# Antibody recognition of a CooT family nickel-binding protein

The target was a CooT family nickel-binding protein from Chloroflexota, or possibly one domain of it. The binding site lay across several strands and adjoining loops, where glutamates were interspersed with hydrophobic side chains.

Target sequence: MCIATVYVDEAGRMERVMQDVISVESENYGILLTTILGEEKLLEGKIKDIDFLKHSVIVEKDTSNK

Starting antibody Fv: VH: QVQLVQSGAEVKKPGSSVKVSCKASGGIYRSKAFSWVRQAPGQGLEWMGWIHRSNGLTNYAQKFQGRVIITADESSNTAYMELNSLKSEDTAVYYCAKGGFEYDSYSGYSNSGAFAIWGQGTMVTVSS VL: DIVLTQTPLSLPVSLGDQASISCRSSQSLLYSNGNNYLHWYLQKPGQSPKLLIYKASNRASGVPDRFSGSGSGTDFTLKISRVEAEDLGVYFCSQTLQFMTTTFGAGTKLELK

The predicted pose of the binder on its target:
Amino acid sequence: MCIATVYVDEAGRMERVMQDVISVESENYGILLTTILGEEKLLEGKIKDIDFLKHSVIVEKDTSNK
Amino acid sequence: QVQLVQSGAEVKKPGSSVKVSCKASGGIYRSKAFSWVRQAPGQGLEWMGWIHRSNGLTNYAQKFQGRVIITADESSNTAYMELNSLKSEDTAVYYCAKGGFEYDSYSGYSNSGAFAIWGQGTMVTVSS
Amino acid sequence: DIVLTQTPLSLPVSLGDQASISCRSSQSLLYSNGNNYLHWYLQKPGQSPKLLIYKASNRASGVPDRFSGSGSGTDFTLKISRVEAEDLGVYFCSQTLQFMTTTFGAGTKLELK
């Protein structure tokens, strides 16, 4: 079972938003995260990067005014 | 708002099995986790197990390991709890429960894992 | 497994009283993210449980502000500043710290004197 740390990249700023994530699901409305504790978080945005060696996932926030 | 509606009461004999359903309806959000909790008459709450319906991951309380099977049907948004080899001690109200999302202005919607949404309960009576 | 011990098991009150219910955990419920994974529920007679407090001190949506939760680590308290008739029933604490599991305390019955 893989455990990941999820970060949000907003205009080059990286912030950790959730640790010990066991599930990352891409949905039409955003990204659904589930932790080892069963806690869930729904992020608006898209997966930007996944680093399997660092166990990290980077989500880029949706910037709709481009 | 999400609602959980369970199947009706059942009367069973010792040694048989019961399968209780729990259908989620209403709301637009898609929490994937369902838990089952039971309560014997006059007693407290007892967590039985959990399923994450997208990946089928399950975990059962040790007391029920080998007797309980929790499944889910994503197309109907329904979870099921099957308890085998029933004993009179299994007489209880069986609840399904799931988390609800609260708005967090920092990260959007989050669900703490606490059971914000409960089914109405299903009475299962095991008697000879 | 993490064991939750609630005290008292029965709490007789008059309407308007302040009530205080304790939940003690056999292990710390403080997670590395700074949160305590301890929750409180109320079960009114003949009803399903309802969530009151999540992660020790956060009121669930629609829960009146007369309910407050406090504590960290192993000792937690639920307080009701002024008991109303709709608050009567059994209060349960629960934990979600243990890997993909939940346990409940035995319950505290809040009842009229």

Binder residues carry the prefix H: (heavy) or L: (light) and are numbered sequentially along each chain; target residues have no prefix. Each round altered the best design so far, called the template. All structures, and every gain or loss in binding, were computed and not checked by experiment.

## The heavy-chain loops and the strand edge

Round 1 changed H:asparagine 55 to leucine in CDR-H2, where the asparagine had made no lasting contact. The change was predicted to be beneficial and entered the template. H:Leu55 rested against Ile22, although L:Phe99 lost contact with Met1. The leucine probably supplied a nonpolar partner for a hydrophobic patch that asparagine had left uncovered.

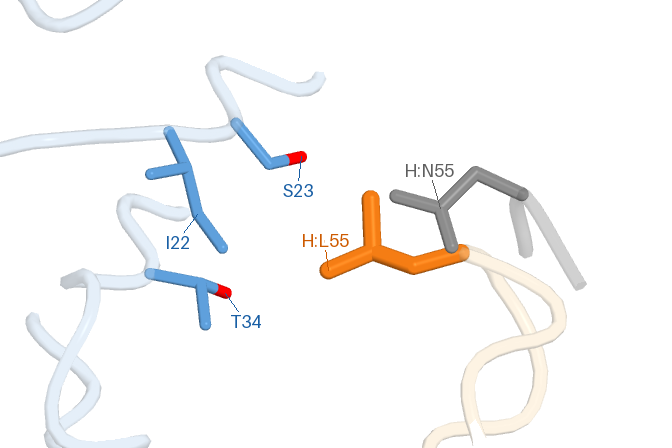
H:Asparagine 55 to leucine beside Ile22, Ser23 and Thr34, with the old side chain gray, the new one orange and target residues blue. These views use one predicted model apiece and draw its polar contacts as dashes; the text counts only contacts that most of the models share.

Round 2 combined H:leucine 55 to glutamate, H:glycine 108 to valine and L:serine 32 to alanine. The leucine had touched Ile22, the glycine had no regular partner, and the serine had hydrogen-bonded to Gln19. The modelled interaction got weaker, and the template stood. H:Glu55 bonded to Ser23 but lay near Glu25, while L:Ala32 only grazed Gln19. Charge repulsion and the lost contacts may have outweighed a new backbone bond from H:Val108 to Leu42 and a salt bridge from H:Asp104 to Lys41.

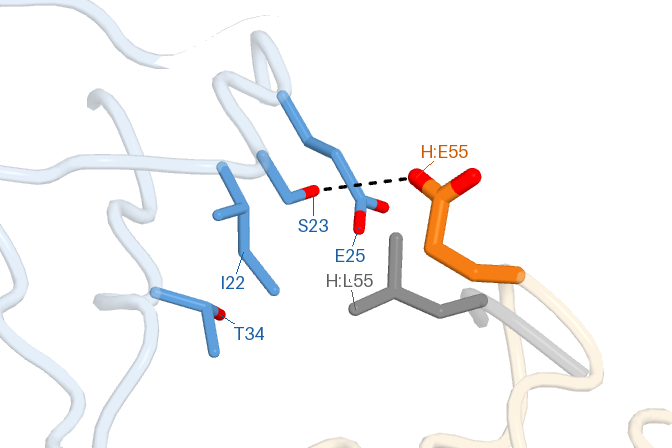
H:Leucine 55 to glutamate, with Ile22, Ser23, Glu25 and Thr34.

In round 3, H:arginine 53, a CDR-H2 residue without a stable target partner, was changed to proline. The prediction was neutral, and the change was not kept. Proline was equally unengaged, and H:Leu55 slipped off Ile22 at no evident cost, so that contact may not fully explain round 1.

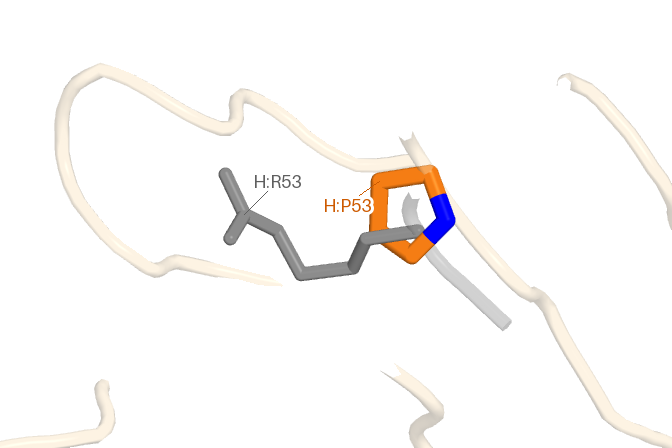
H:Arginine 53 to proline, with no target residue near enough to draw.

Round 4 changed H:tyrosine 29 to aspartate in CDR-H1, where the ring had lain against the target's Tyr29 and Leu42. This was also predicted to be neutral and was set aside. Aspartate found no partner, and contacts elsewhere with Ile22, Glu25 and Glu40 lapsed. H:Arg30 settled against the target's Tyr29, perhaps compensating in part.

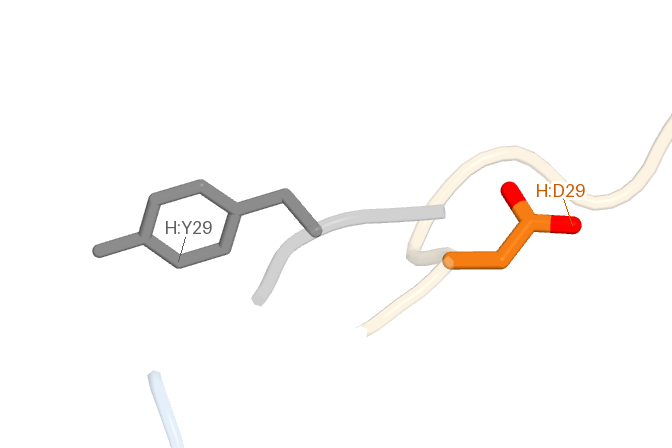
H:Tyrosine 29 to aspartate, with the old binder overlaid on the new pose and no target residue in range.

Round 5 paired H:tyrosine 109 to serine with L:tyrosine 37 to methionine. The first ring, in CDR-H3, had covered Leu42 while their backbones hydrogen-bonded; the second, in CDR-L1, had touched Leu37 and bonded to Glu39. The pair was predicted to be deleterious and was dropped. The pose shifted, H:Ser109 merely brushed Lys41 and Leu42, and L:Met37 retained only Leu37. Either lost hydrogen bond could have helped to position the antibody.

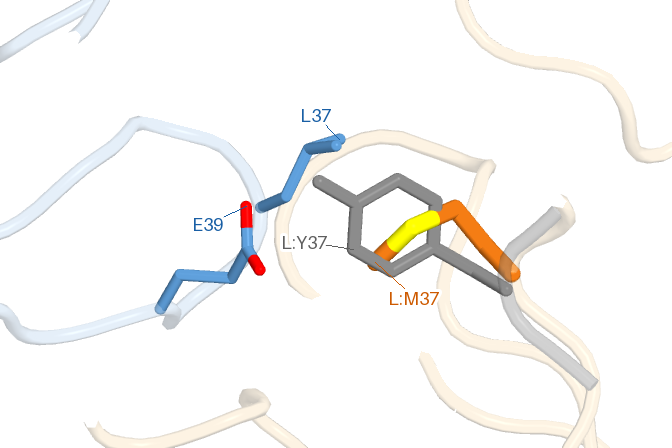
L:Tyrosine 37 to methionine, with Leu37 and Glu39.

## The glutamate-rich face

Round 6 changed H:lysine 32 to arginine in CDR-H1 and H:serine 110 to tyrosine in CDR-H3. The lysine had formed salt bridges with Glu25 and Glu27, touched Leu32 and made a backbone hydrogen bond to Glu40; the serine had touched Lys41. The modelled interaction got stronger, and both changes were carried forward. H:Arg32 preserved the lysine's contacts, while H:Tyr110 lay against Met18 and Glu39 and hydrogen-bonded to the latter. The tyrosine's reach and hydroxyl offered a plausible explanation, but neither change was tested alone.

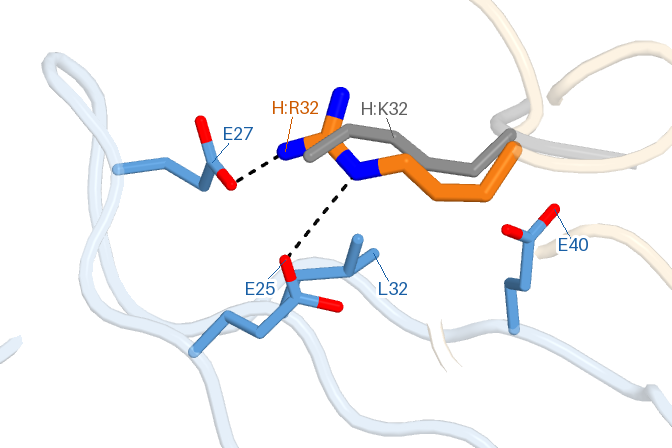
H:Lysine 32 to arginine, with Glu25, Glu27, Leu32 and Glu40.

Round 7 combined H:serine 54 to threonine, H:phenylalanine 101 to serine and H:asparagine 111 to aspartate. The serine had bonded to Glu25, the phenylalanine had covered Leu32 and Glu40, and the asparagine had held Glu40 through backbone and side chain. Predicted to be deleterious, the set was discarded. H:Thr54 kept its bond, but H:Ser101 lost contact, and H:Asp111, though still backbone-bonded, placed a negative charge beside Glu40. Lost packing and repulsion were the likely causes, despite new contacts with Glu40 elsewhere.

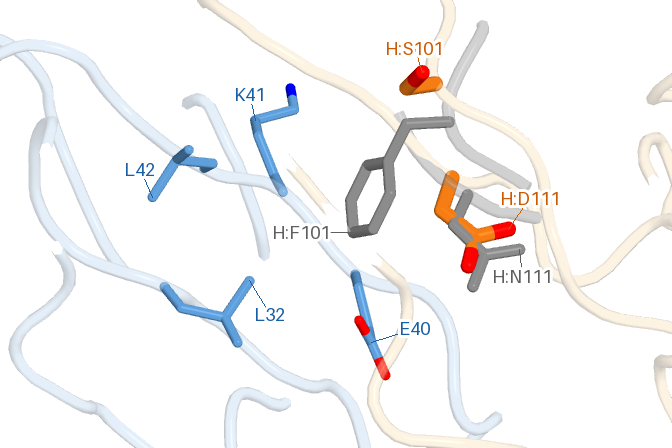
H:Asparagine 111 to aspartate and H:phenylalanine 101 to serine, with Leu32, Glu40, Lys41 and Leu42.

In round 8, H:isoleucine 28 to proline accompanied H:serine 54 to arginine. The isoleucine had skimmed the target's Tyr29, and the serine had bonded to Glu25. The modelled interaction stayed about the same, so the template was retained. Proline made no lasting contact, H:Arg54 formed salt bridges with Glu25 and Glu27, and H:Leu55 reached Ser23. The new ion pairs may have done little more than replace the serine's bond.

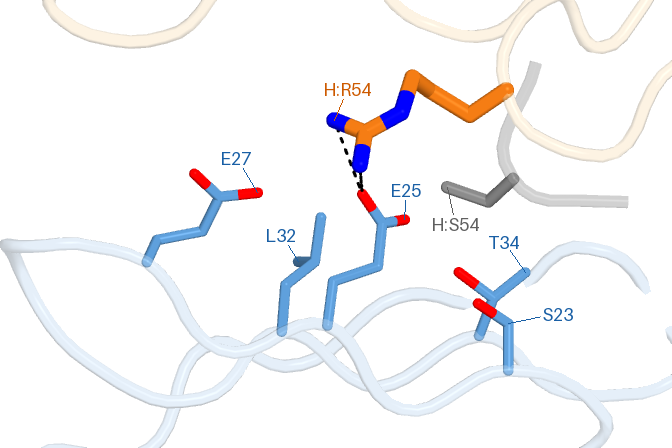
H:Serine 54 to arginine, with Ser23, Glu25, Glu27, Leu32 and Thr34.

Round 9 tried H:serine 54 to arginine with H:serine 31 to lysine, replacing hydrogen-bond partners of Glu25 and Glu40, respectively. The predicted effect was neutral, and neither was adopted. H:Arg54 paired with Glu25, H:Lys31 found no partner, H:Arg32 exchanged Glu27 for Glu40 and Thr34, and H:Leu55 left Ile22. Extra positive charge seemed mainly to redistribute contacts.

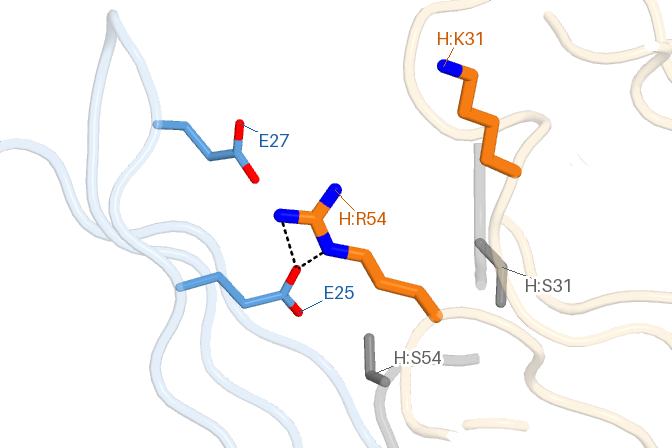
H:Serine 54 to arginine and H:serine 31 to lysine, with Glu25 and Glu27 and the old binder overlaid on the new pose.

## Around Glu39 and Glu25

Round 10 changed H:tyrosine 110 to tryptophan, replacing a ring that had touched Met18 and hydrogen-bonded to Glu39. The modelled interaction got weaker, so tyrosine stayed. Tryptophan leaned on Lys41 instead, suggesting that a larger ring could not stand in for the hydroxyl donating to Glu39.

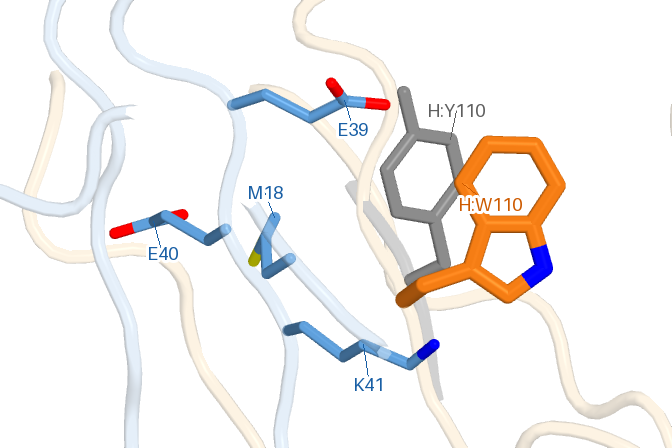
H:Tyrosine 110 to tryptophan, with Met18, Glu39, Glu40 and Lys41.

Round 11 joined H:arginine 32 to phenylalanine with H:leucine 55 to glycine. The arginine had engaged Glu25, Glu27, Leu32 and Glu40, and the leucine Ile22 and Thr34. This pair was predicted to be deleterious and was rejected. Neither replacement held the target, and H:Ser54 lost its bond to Glu25. Removing charge pairing and hydrophobic cover together probably loosened this side of the interface.

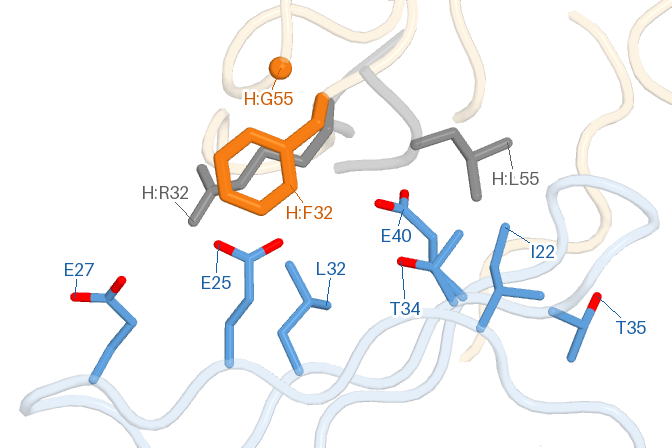
H:Arginine 32 to phenylalanine and H:leucine 55 to glycine, with target residues including Ile22, Glu25, Glu27 and Glu40.

Round 12 combined H:arginine 53 to proline, H:serine 54 to arginine and, in CDR-L3, L:leucine 97 to valine. The arginine had been unengaged, the serine had bonded to Glu25, and the leucine had grazed Leu37. The combination was predicted to be beneficial and became the template. H:Arg54 lay along Glu25 in a salt bridge, H:Pro53 remained unengaged, and L:Val97 still only grazed Leu37. Proline may have shaped the loop to suit the arginine, but both had appeared separately in neutral rounds and valine was never isolated, leaving the cause unresolved.

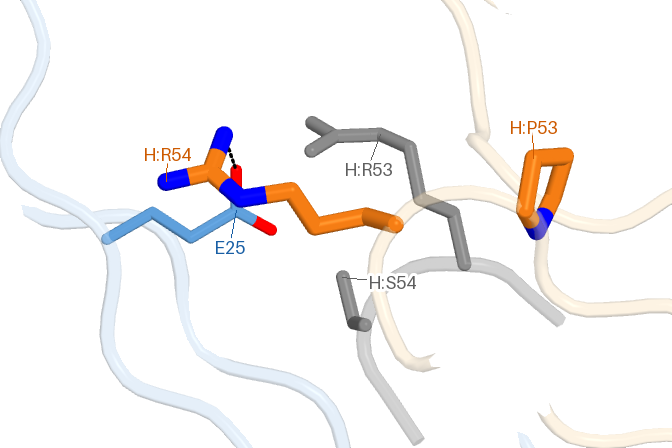
H:Serine 54 to arginine and H:arginine 53 to proline, with Glu25 and the old binder overlaid on the new pose.

Round 13 applied H:tyrosine 110 to tryptophan to this template, in which the tyrosine had touched and hydrogen-bonded to Glu39. The modelled interaction got much weaker, and the change was dropped. Tryptophan contacted Met18, Glu39 and Lys41 but made no hydrogen bond. As in round 10, that bond appeared to matter more than aromatic surface.

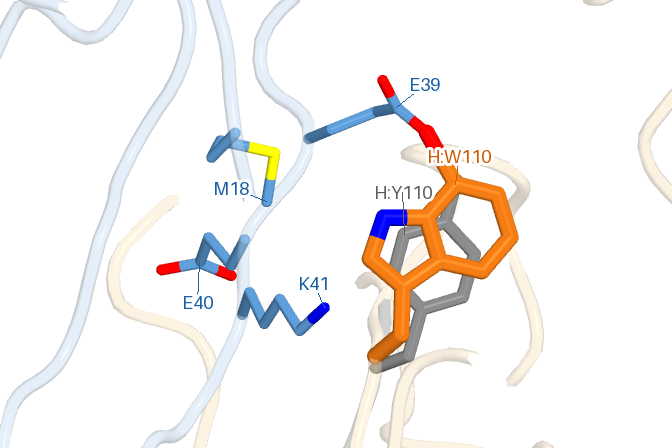
H:Tyrosine 110 to tryptophan, shown among Met18, Glu39, Glu40 and Lys41.

## The Leu37–Glu40 segment and the periphery

Round 14 changed H:asparagine 111 to leucine and L:tyrosine 31 to arginine. The asparagine had bonded to Glu40, while the tyrosine had bonded to Asp20 and rested on Leu37. The pair was predicted to be strongly deleterious and was not kept. The antibody could not be placed reliably, so no new contacts could be read. One or both original residues presumably served as anchors.

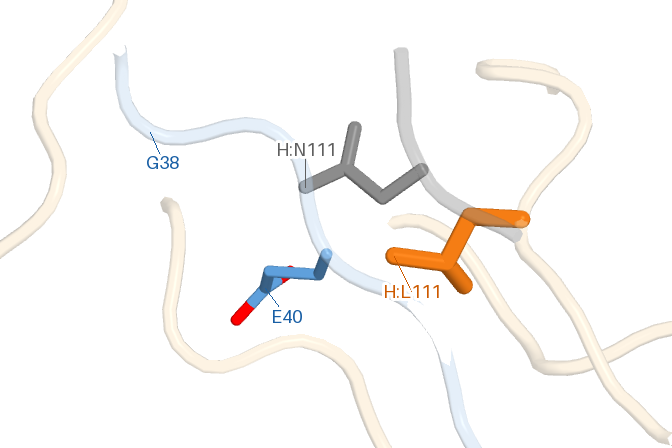
H:Asparagine 111 to leucine, with Gly38 and Glu40.

Round 15 combined H:arginine 30 to serine, H:tryptophan 50 to threonine and H:glycine 100 to serine, all at positions without persistent target contact. The prediction was neutral, and the template stood. The replacements were equally detached, which probably explained the tolerance.

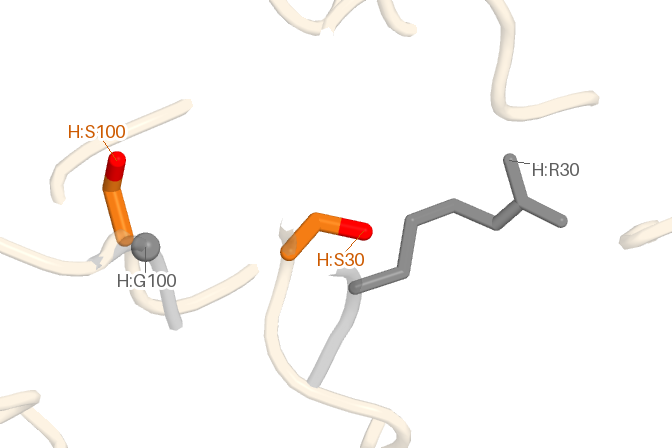
H:Arginine 30 to serine and H:glycine 100 to serine, with no target residue near enough to draw.

## The interface as a whole

The best design came from round 12 and carried H:Arg32, H:Pro53, H:Arg54, H:Leu55, H:Tyr110 and L:Val97. Its modelled interaction was far stronger than that of the starting antibody, and its interface was predicted with moderate confidence.

Final design: VH: QVQLVQSGAEVKKPGSSVKVSCKASGGIYRSRAFSWVRQAPGQGLEWMGWIHPRLGLTNYAQKFQGRVIITADESSNTAYMELNSLKSEDTAVYYCAKGGFEYDSYSGYYNSGAFAIWGQGTMVTVSS VL: DIVLTQTPLSLPVSLGDQASISCRSSQSLLYSNGNNYLHWYLQKPGQSPKLLIYKASNRASGVPDRFSGSGSGTDFTLKISRVEAEDLGVYFCSQTVQFMTTTFGAGTKLELK

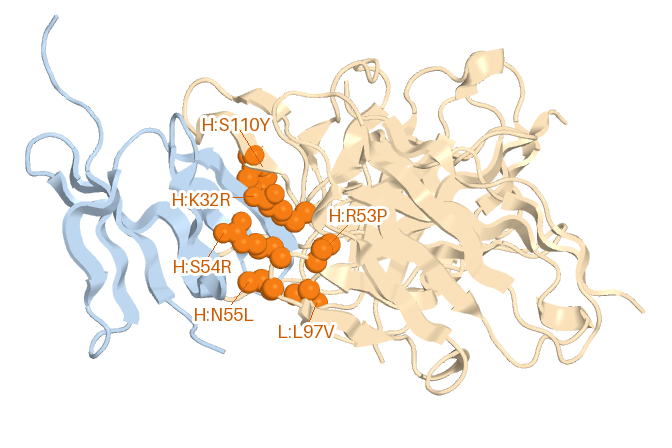
The final complex, with the target pale blue, the binder pale orange and side chains that differ from the start as orange spheres.

The predictions favored a CDR-H3 running along Glu39 to Leu42, with backbone hydrogen bonds from H:Tyr109 and H:Asn111. The clearest side-chain preferences were tyrosine at H:110, bonding to Glu39, and nonpolar leucine at H:55, near Ile22. Combined changes gave less direct support to a neutral amide at H:111 beside Glu40, an aromatic ring at H:101 over Leu32, and arginines at H:32 and H:54 facing the Glu25–Glu27 patch. They likewise favored keeping L:Tyr31 and L:Tyr37, which covered Leu37 while bonding to Asp20 and Glu39.

The predictions disfavored tryptophan at H:110, along with combinations that placed acids beside Glu25 or Glu40 or stripped away these packing and hydrogen-bonding side chains. Added bulk or positive charge was not sufficient in itself, and the favored side chains were mostly those matched to a specific partner on the target.